The target was an AlpA family phage regulatory protein from Betaproteobacteria.

Target sequence: MTDSKAPAVASASVSQQSSRAPVVNTFQSARPKAAASLLGVGVSTFWRWAKEREDFPKARKLSSSCTVFDVQELMAWRDAQAKQ

Starting antibody Fv, with VH and VL each numbered sequentially: VH: QVQLVESGGGVVRPGRSLRLSCAASGFTVSDATMNWVRQAPGKGLEWVAYILPVENVKYYRDSVKGRFTISRDDSKNTLYLQMNSLRTEDTAVYYCARDDFIISISSPYMDGLYVWGLGTTVTVSS VL: DIVMTQSPLSLSVTPGEPASISCRSSQSVVDPMGVIQLDWYLQKPGHSPQLLIYLGSNRYSGVPDRFSGSGSGTEYTLKISRVEAEDVGVYYCMQDYHNPHTFGQGTKLEIK

In silico complex, binder last:
Amino acid sequence: MTDSKAPAVASASVSQQSSRAPVVNTFQSARPKAAASLLGVGVSTFWRWAKEREDFPKARKLSSSCTVFDVQELMAWRDAQAKQ
Amino acid sequence: QVQLVESGGGVVRPGRSLRLSCAASGFTVSDATMNWVRQAPGKGLEWVAYILPVENVKYYRDSVKGRFTISRDDSKNTLYLQMNSLRTEDTAVYYCARDDFIISISSPYMDGLYVWGLGTTVTVSS
Amino acid sequence: DIVMTQSPLSLSVTPGEPASISCRSSQSVVDPMGVIQLDWYLQKPGHSPQLLIYLGSNRYSGVPDRFSGSGSGTEYTLKISRVEAEDVGVYYCMQDYHNPHTFGQGTKLEIK
């Protein structure tokens, strides 16, 4: 009885897209407290912004007991504020 | 099997430093919110710090700000607590613990510290 | 800081009897979407803490159904419908709505 292994597979060629921003995990969601922390504010200020600012990311309910915010939306909103 | 194991505790004099380690297995530390919680002898639980998996956002209780630094090394799947300028009131068992303030697609909504380590003892005395 | 006040601080219970532990917060721990940000932990003698109840009333995996949590606003209760010897230890409520996270001072449960 003989065992054999397939030879090592040659690497595929690398694409030319390395100059763009790296792909980020866009599927993360933040609980409201973590969302406030990401923006560098207290939870009271965070919810006030969520109520008062029309362009603020919207809360999403994943269940009756779980509300989240999209991390990518939070970061994009934060970065847009810094450029104004 | 999800597991957290702390190490690096010991007996030191006031003003000295220690670094605690918390080795994780069964999950990736950089995907989780990691916490340090301590318990002085005969006393209750006291939250110390957490680090978020996004942009390494950190929070500390006021009594340790400027002296303690929470961090992680993703290549070793390990959480750290660097404790400088130690005081006698820092004497405690130190636990690391996980919660899910940041939720990945595969994670249920666990609010609360649902994975705890065994603890490591820090004694600060002259 | 949000102060979490537990009552009683010590409780001695005959096996098979119910027990009730209350926790009062100095401010609301309910977010504007109505989600309760309060958990309950048990620390058995010589062990690490373990999660019992999360988000006010949800039992963590493996926690017996004799444990239940309830409450609203600033007042919360952990109930044990029939105390068993393995329930001995110190019970903590904890809020994680505001930074810093804060625990109650603990309630020691003993068997008579």

All structures and binding outcomes described here were predicted by computer rather than measured.

The first design carried VL V35D, replacing a CDR-L1 valine that rested against target Ser65. The swap was predicted to be advantageous, and this design became the current lead. The aspartate formed a salt bridge with target Lys61, hydrogen-bonded to the backbone and side chain of Thr67, and lay against Ser65 and Cys66. It probably helped by pairing with polar groups that valine could not engage.

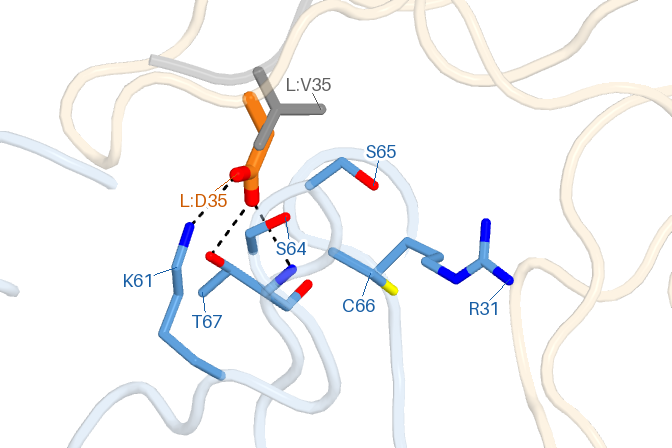
VL V35D, with the old side chain in gray, the new one in orange, and target residues including Lys61, Ser65 and Thr67 in blue. Dashes in these pictures mark polar contacts in a single prediction; the text follows the consensus of the predictions, so the two can differ.

VL H101S changed a CDR-L3 histidine that pressed against target Lys33 and hydrogen-bonded to it. This swap was expected to enhance affinity greatly, and it joined the current lead. Serine kept the hydrogen bond, while VL Asp96 gained a salt bridge to the lysine and VL Asn99 gained hydrogen bonds to target Lys33 and Ser37. Removing the bulky ring may have let the lysine settle among these neighbors.

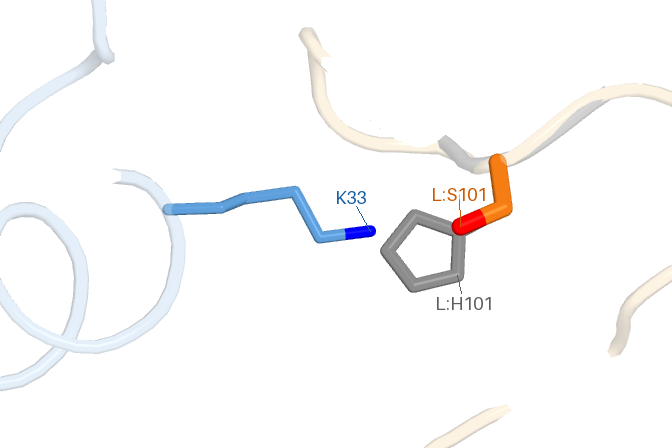
VL H101S beside target Lys33, with the old binder laid onto the new pose.

VH Y109M replaced a CDR-H3 tyrosine lying against target Leu62 and Cys66. It was predicted to be tolerated without benefit, so the current lead stood. Methionine only grazed target Cys66, which suggested that little depended on the ring's packing.

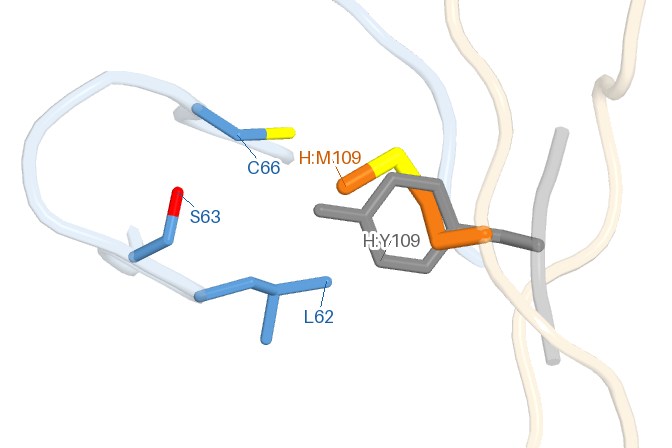
VH Y109M with target Leu62, Ser63 and Cys66.

In CDR-L1, VL D31T altered an aspartate that touched target Trp47. Predicted binding stayed about the same, and the swap was left behind. Threonine also met the tryptophan, as VL Tyr97 now did, so a negative charge seemed unnecessary here.

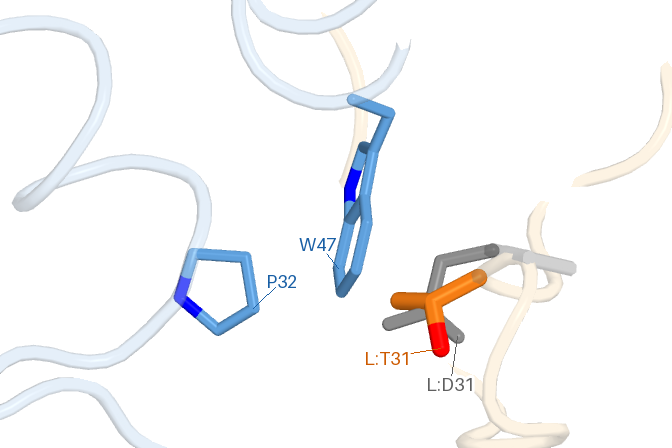
VL D31T with target Pro32 and Trp47.

VH S30Q lengthened a CDR-H1 residue that had no consistent contact with the target. It was expected neither to help nor to hurt, and was not kept. Glutamine found no lasting partner either, which likely explained the indifference.

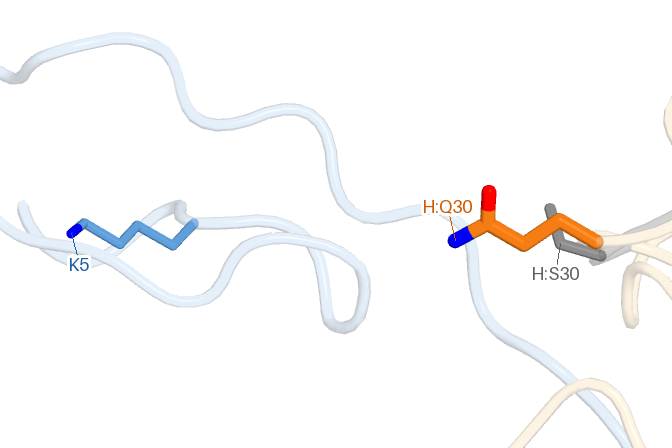
VH S30Q with target Lys5.

VL L55D put a charge in place of a CDR-L2 leucine that sat against target Ser65 and Cys66. The prediction was neutral, leaving the current lead in place. The aspartate formed a salt bridge with target Arg31, but the binder shifted and VL Asn58 lost its hydrogen bond to target Ser65. The new charge pair may only have compensated for that bond and the leucine's packing.

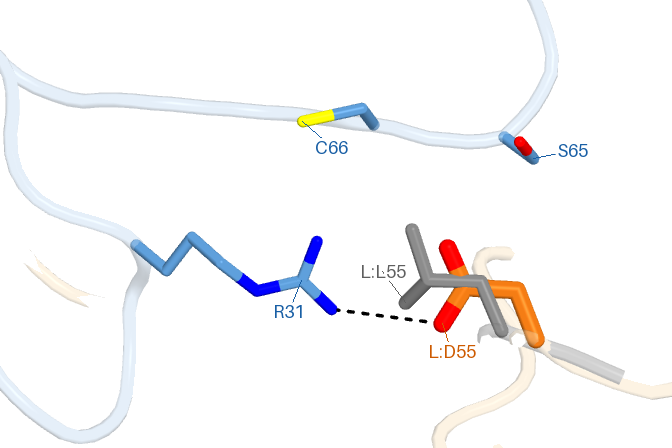
VL L55D with target Arg31, Ser65 and Cys66.

VH Y109I returned to the tyrosine beside target Leu62 and Cys66. Expected affinity was essentially unchanged, and tyrosine stayed. Isoleucine retained only the contact with target Leu62. Together with the methionine design, this implied that other hydrophobic side chains could stand in for the aromatic ring.

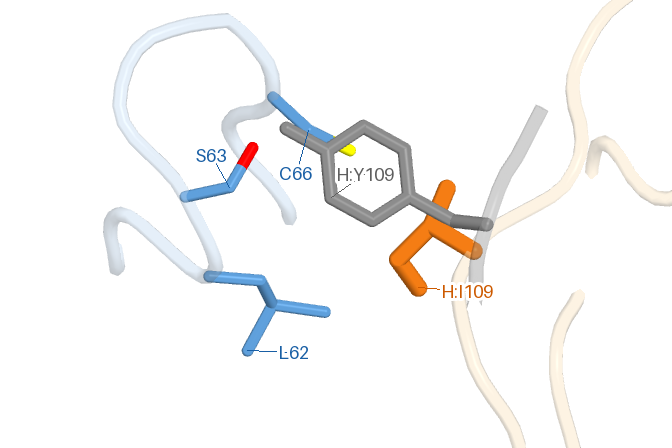
VH Y109I with target Leu62, Ser63 and Cys66.

VH I105Y enlarged a CDR-H3 residue that just brushed target Phe27. The swap was predicted to be tolerated but no better, and it was set aside. Tyrosine lay against target Phe27, made a main-chain hydrogen bond with it, and also hydrogen-bonded to Ser29. Why these additions brought no gain was unclear from the contacts.

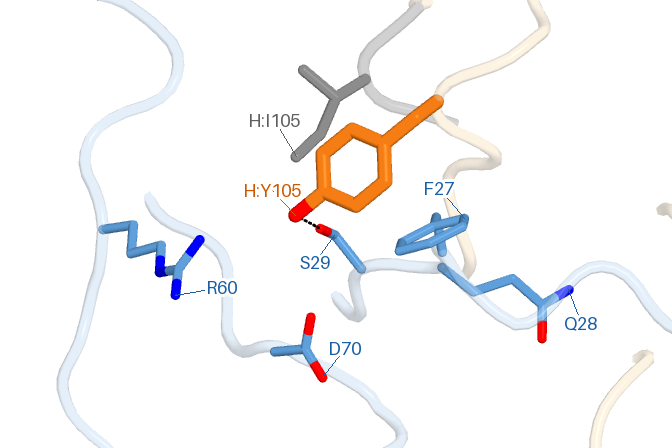
VH I105Y with target residues including Phe27, Gln28 and Ser29.

VH D111F exchanged a CDR-H3 aspartate that leaned on target Arg31 and formed a salt bridge with it. The swap was expected to help, and it entered the current lead alongside VL V35D/H101S. Phenylalanine stayed against target Arg31 and reached Leu62 and Cys66, while VH Tyr109 gave up its contact with that cysteine. Covering this nonpolar patch was apparently worth more than the salt bridge, perhaps because charged groups pay a price for shedding water at an interface.

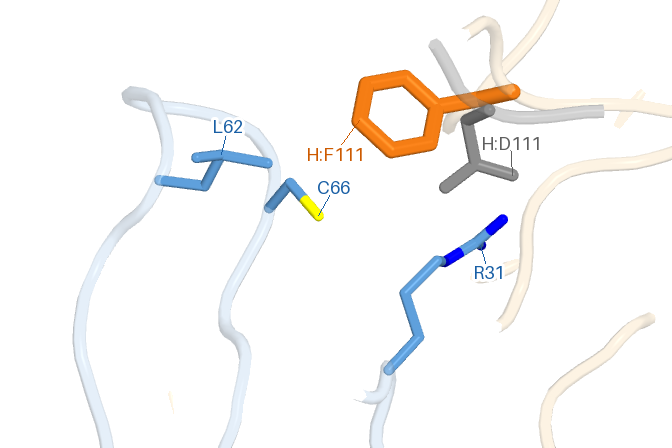
VH D111F with target Arg31, Leu62 and Cys66.

VL H98D replaced a CDR-L3 histidine in glancing contact with target Lys33, Val43 and Ser44. No real change in binding was predicted, so histidine remained. The aspartate rested on target Val43 without forming a salt bridge to Lys33, so its charge probably had little to contribute.

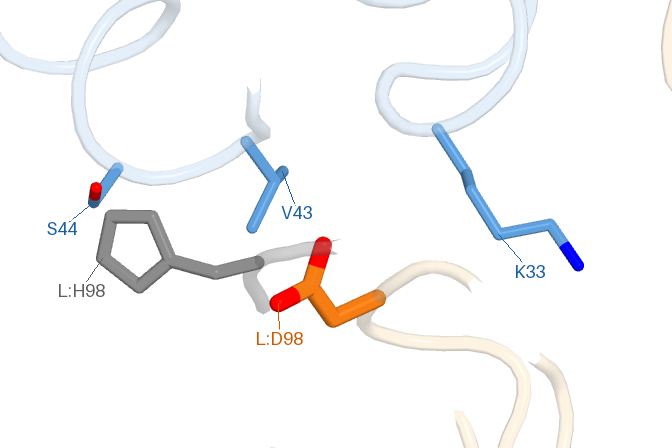
VL H98D with target Lys33, Val43 and Ser44.

In CDR-H2, VH V54I extended a valine nestled against target Leu38 and Val71. The design matched the current lead in predicted affinity and did not displace it. Isoleucine kept those contacts and also reached target Gln28 and Met75. This largely hydrophobic surface seemed to have room for the extra carbon without rewarding it.

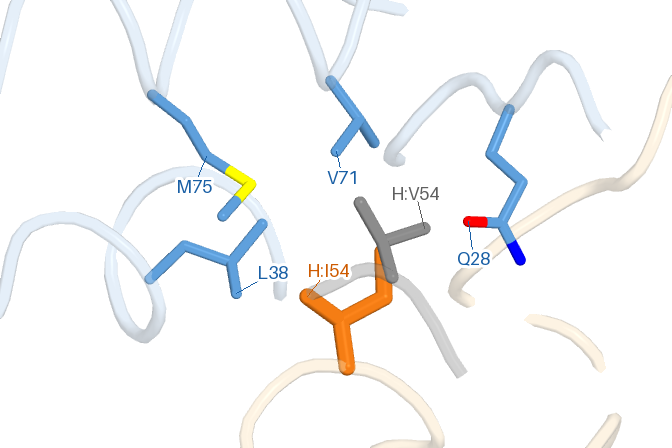
VH V54I with target Gln28, Leu38, Val71 and Met75.

VH I105D revisited an isoleucine that, in the current lead, shared a main-chain hydrogen bond with target Phe27. The swap was expected to make little difference and was not adopted. Aspartate preserved that bond, added hydrogen bonding to the same residue's backbone, and packed against it. With isoleucine, tyrosine and aspartate faring alike, any contribution from this position probably came through its backbone.

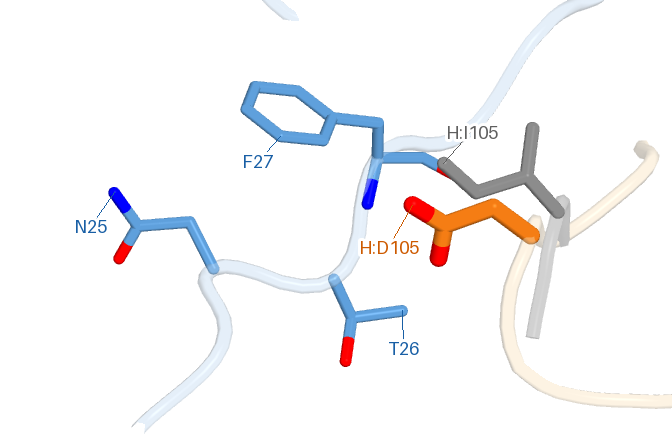
VH I105D with target Asn25, Thr26 and Phe27, the old binder overlaid on the new pose.

VH L52I moved the branch point of a CDR-H2 side chain that touched target Ala34 and Leu38. It was predicted to be tolerated, with no advantage to carry forward. Isoleucine lost target Ala34 but held Leu38, which may have been enough contact with this helix.

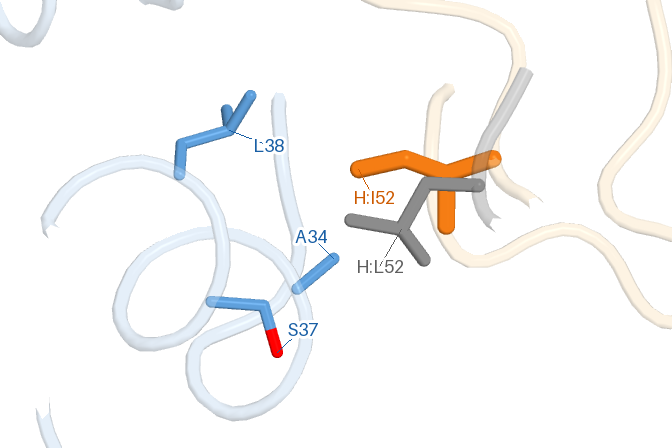
VH L52I with target Ala34, Ser37 and Leu38.

VH S107D added a charge at a CDR-H3 position with no stable target partner. Computed binding was about level, and the current lead kept its serine. The aspartate likewise stayed unengaged, presumably leaving the interface much as it was.

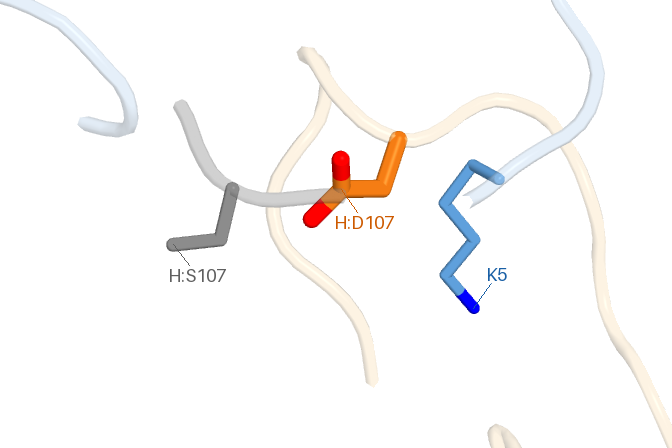
VH S107D with target Lys5, the old binder overlaid on the new pose.

VH I102S placed a small polar residue where a CDR-H3 isoleucine had contacted target Gln28, Ala30, Ala34 and Val71. The swap was predicted to be damaging and was rejected. Serine reached only target Gln28, and the binder shifted. VH Phe101 lost its main-chain hydrogen bond to target Arg31 and its packing against Arg31 and Lys33. New salt bridges from VH Asp99 and VL Asp96 to that arginine evidently did not compensate. The isoleucine's nonpolar bulk had probably helped hold the loop in place.

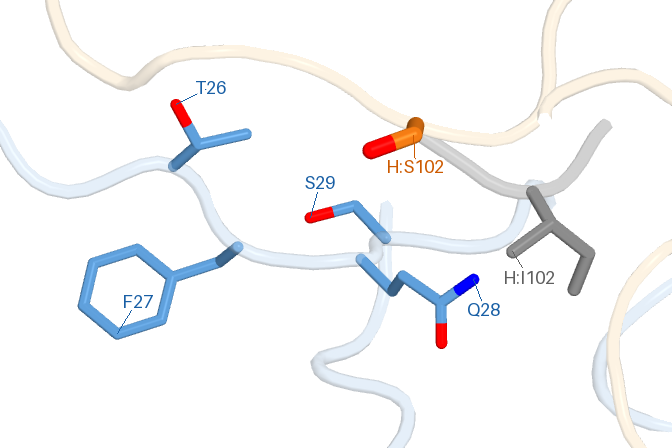
VH I102S with target Phe27, Gln28 and Ser29, the old binder overlaid on the new pose.

The best design overall combined VL V35D/H101S with VH D111F. It was predicted to bind far better than the starting design, and its interface was modelled with confidence.

Its sequence: VH: QVQLVESGGGVVRPGRSLRLSCAASGFTVSDATMNWVRQAPGKGLEWVAYILPVENVKYYRDSVKGRFTISRDDSKNTLYLQMNSLRTEDTAVYYCARDDFIISISSPYMFGLYVWGLGTTVTVSS VL: DIVMTQSPLSLSVTPGEPASISCRSSQSVVDPMGDIQLDWYLQKPGHSPQLLIYLGSNRYSGVPDRFSGSGSGTEYTLKISRVEAEDVGVYYCMQDYHNPSTFGQGTKLEIK

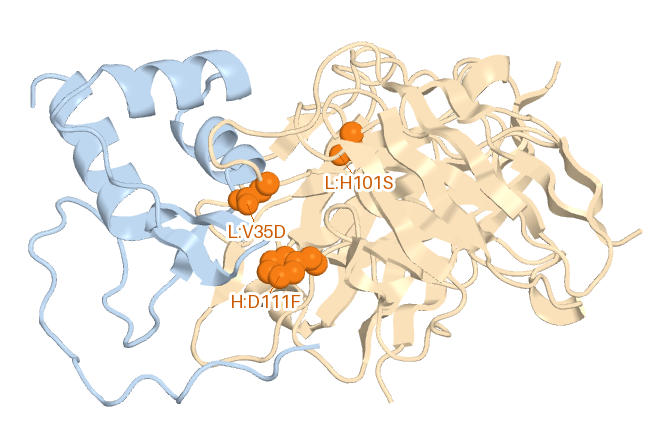
The whole final complex, with the target in pale blue, the binder in pale orange, and VL V35D/H101S and VH D111F as orange spheres.

Taken together, the predictions favored a CDR-H3 that ran along the target's backbone, with VH Phe101, Ile103 and Ile105 making main-chain hydrogen bonds to target Arg31, Ser29 and Phe27, respectively. They preferred a substantial hydrophobic side chain at VH 102, and phenylalanine over aspartate at VH 111, against target Arg31, Leu62 and Cys66. Aliphatic residues at VH 52 and 54 suited the surface around target Leu38, with some freedom of shape. VL Pro32 and Met33 against target Trp47, and the salt bridge from VH Glu55 to target Arg78, also featured in the modelled interface but were never varied.

Around the target's lysines, the predictions favored compact polar side chains: aspartate at VL 35 for target Lys61 and Thr67, and serine at VL 101, which shared target Lys33 with VL Asp96 and Asn99. They argued against returning to valine at VL 35 or the bulkier histidine at VL 101, and against shrinking VH 102 to serine. They offered no reward for changing the unengaged VH 30 and 107, and salt bridges to target Arg31 were no sign of better predicted binding when they came at the expense of packing.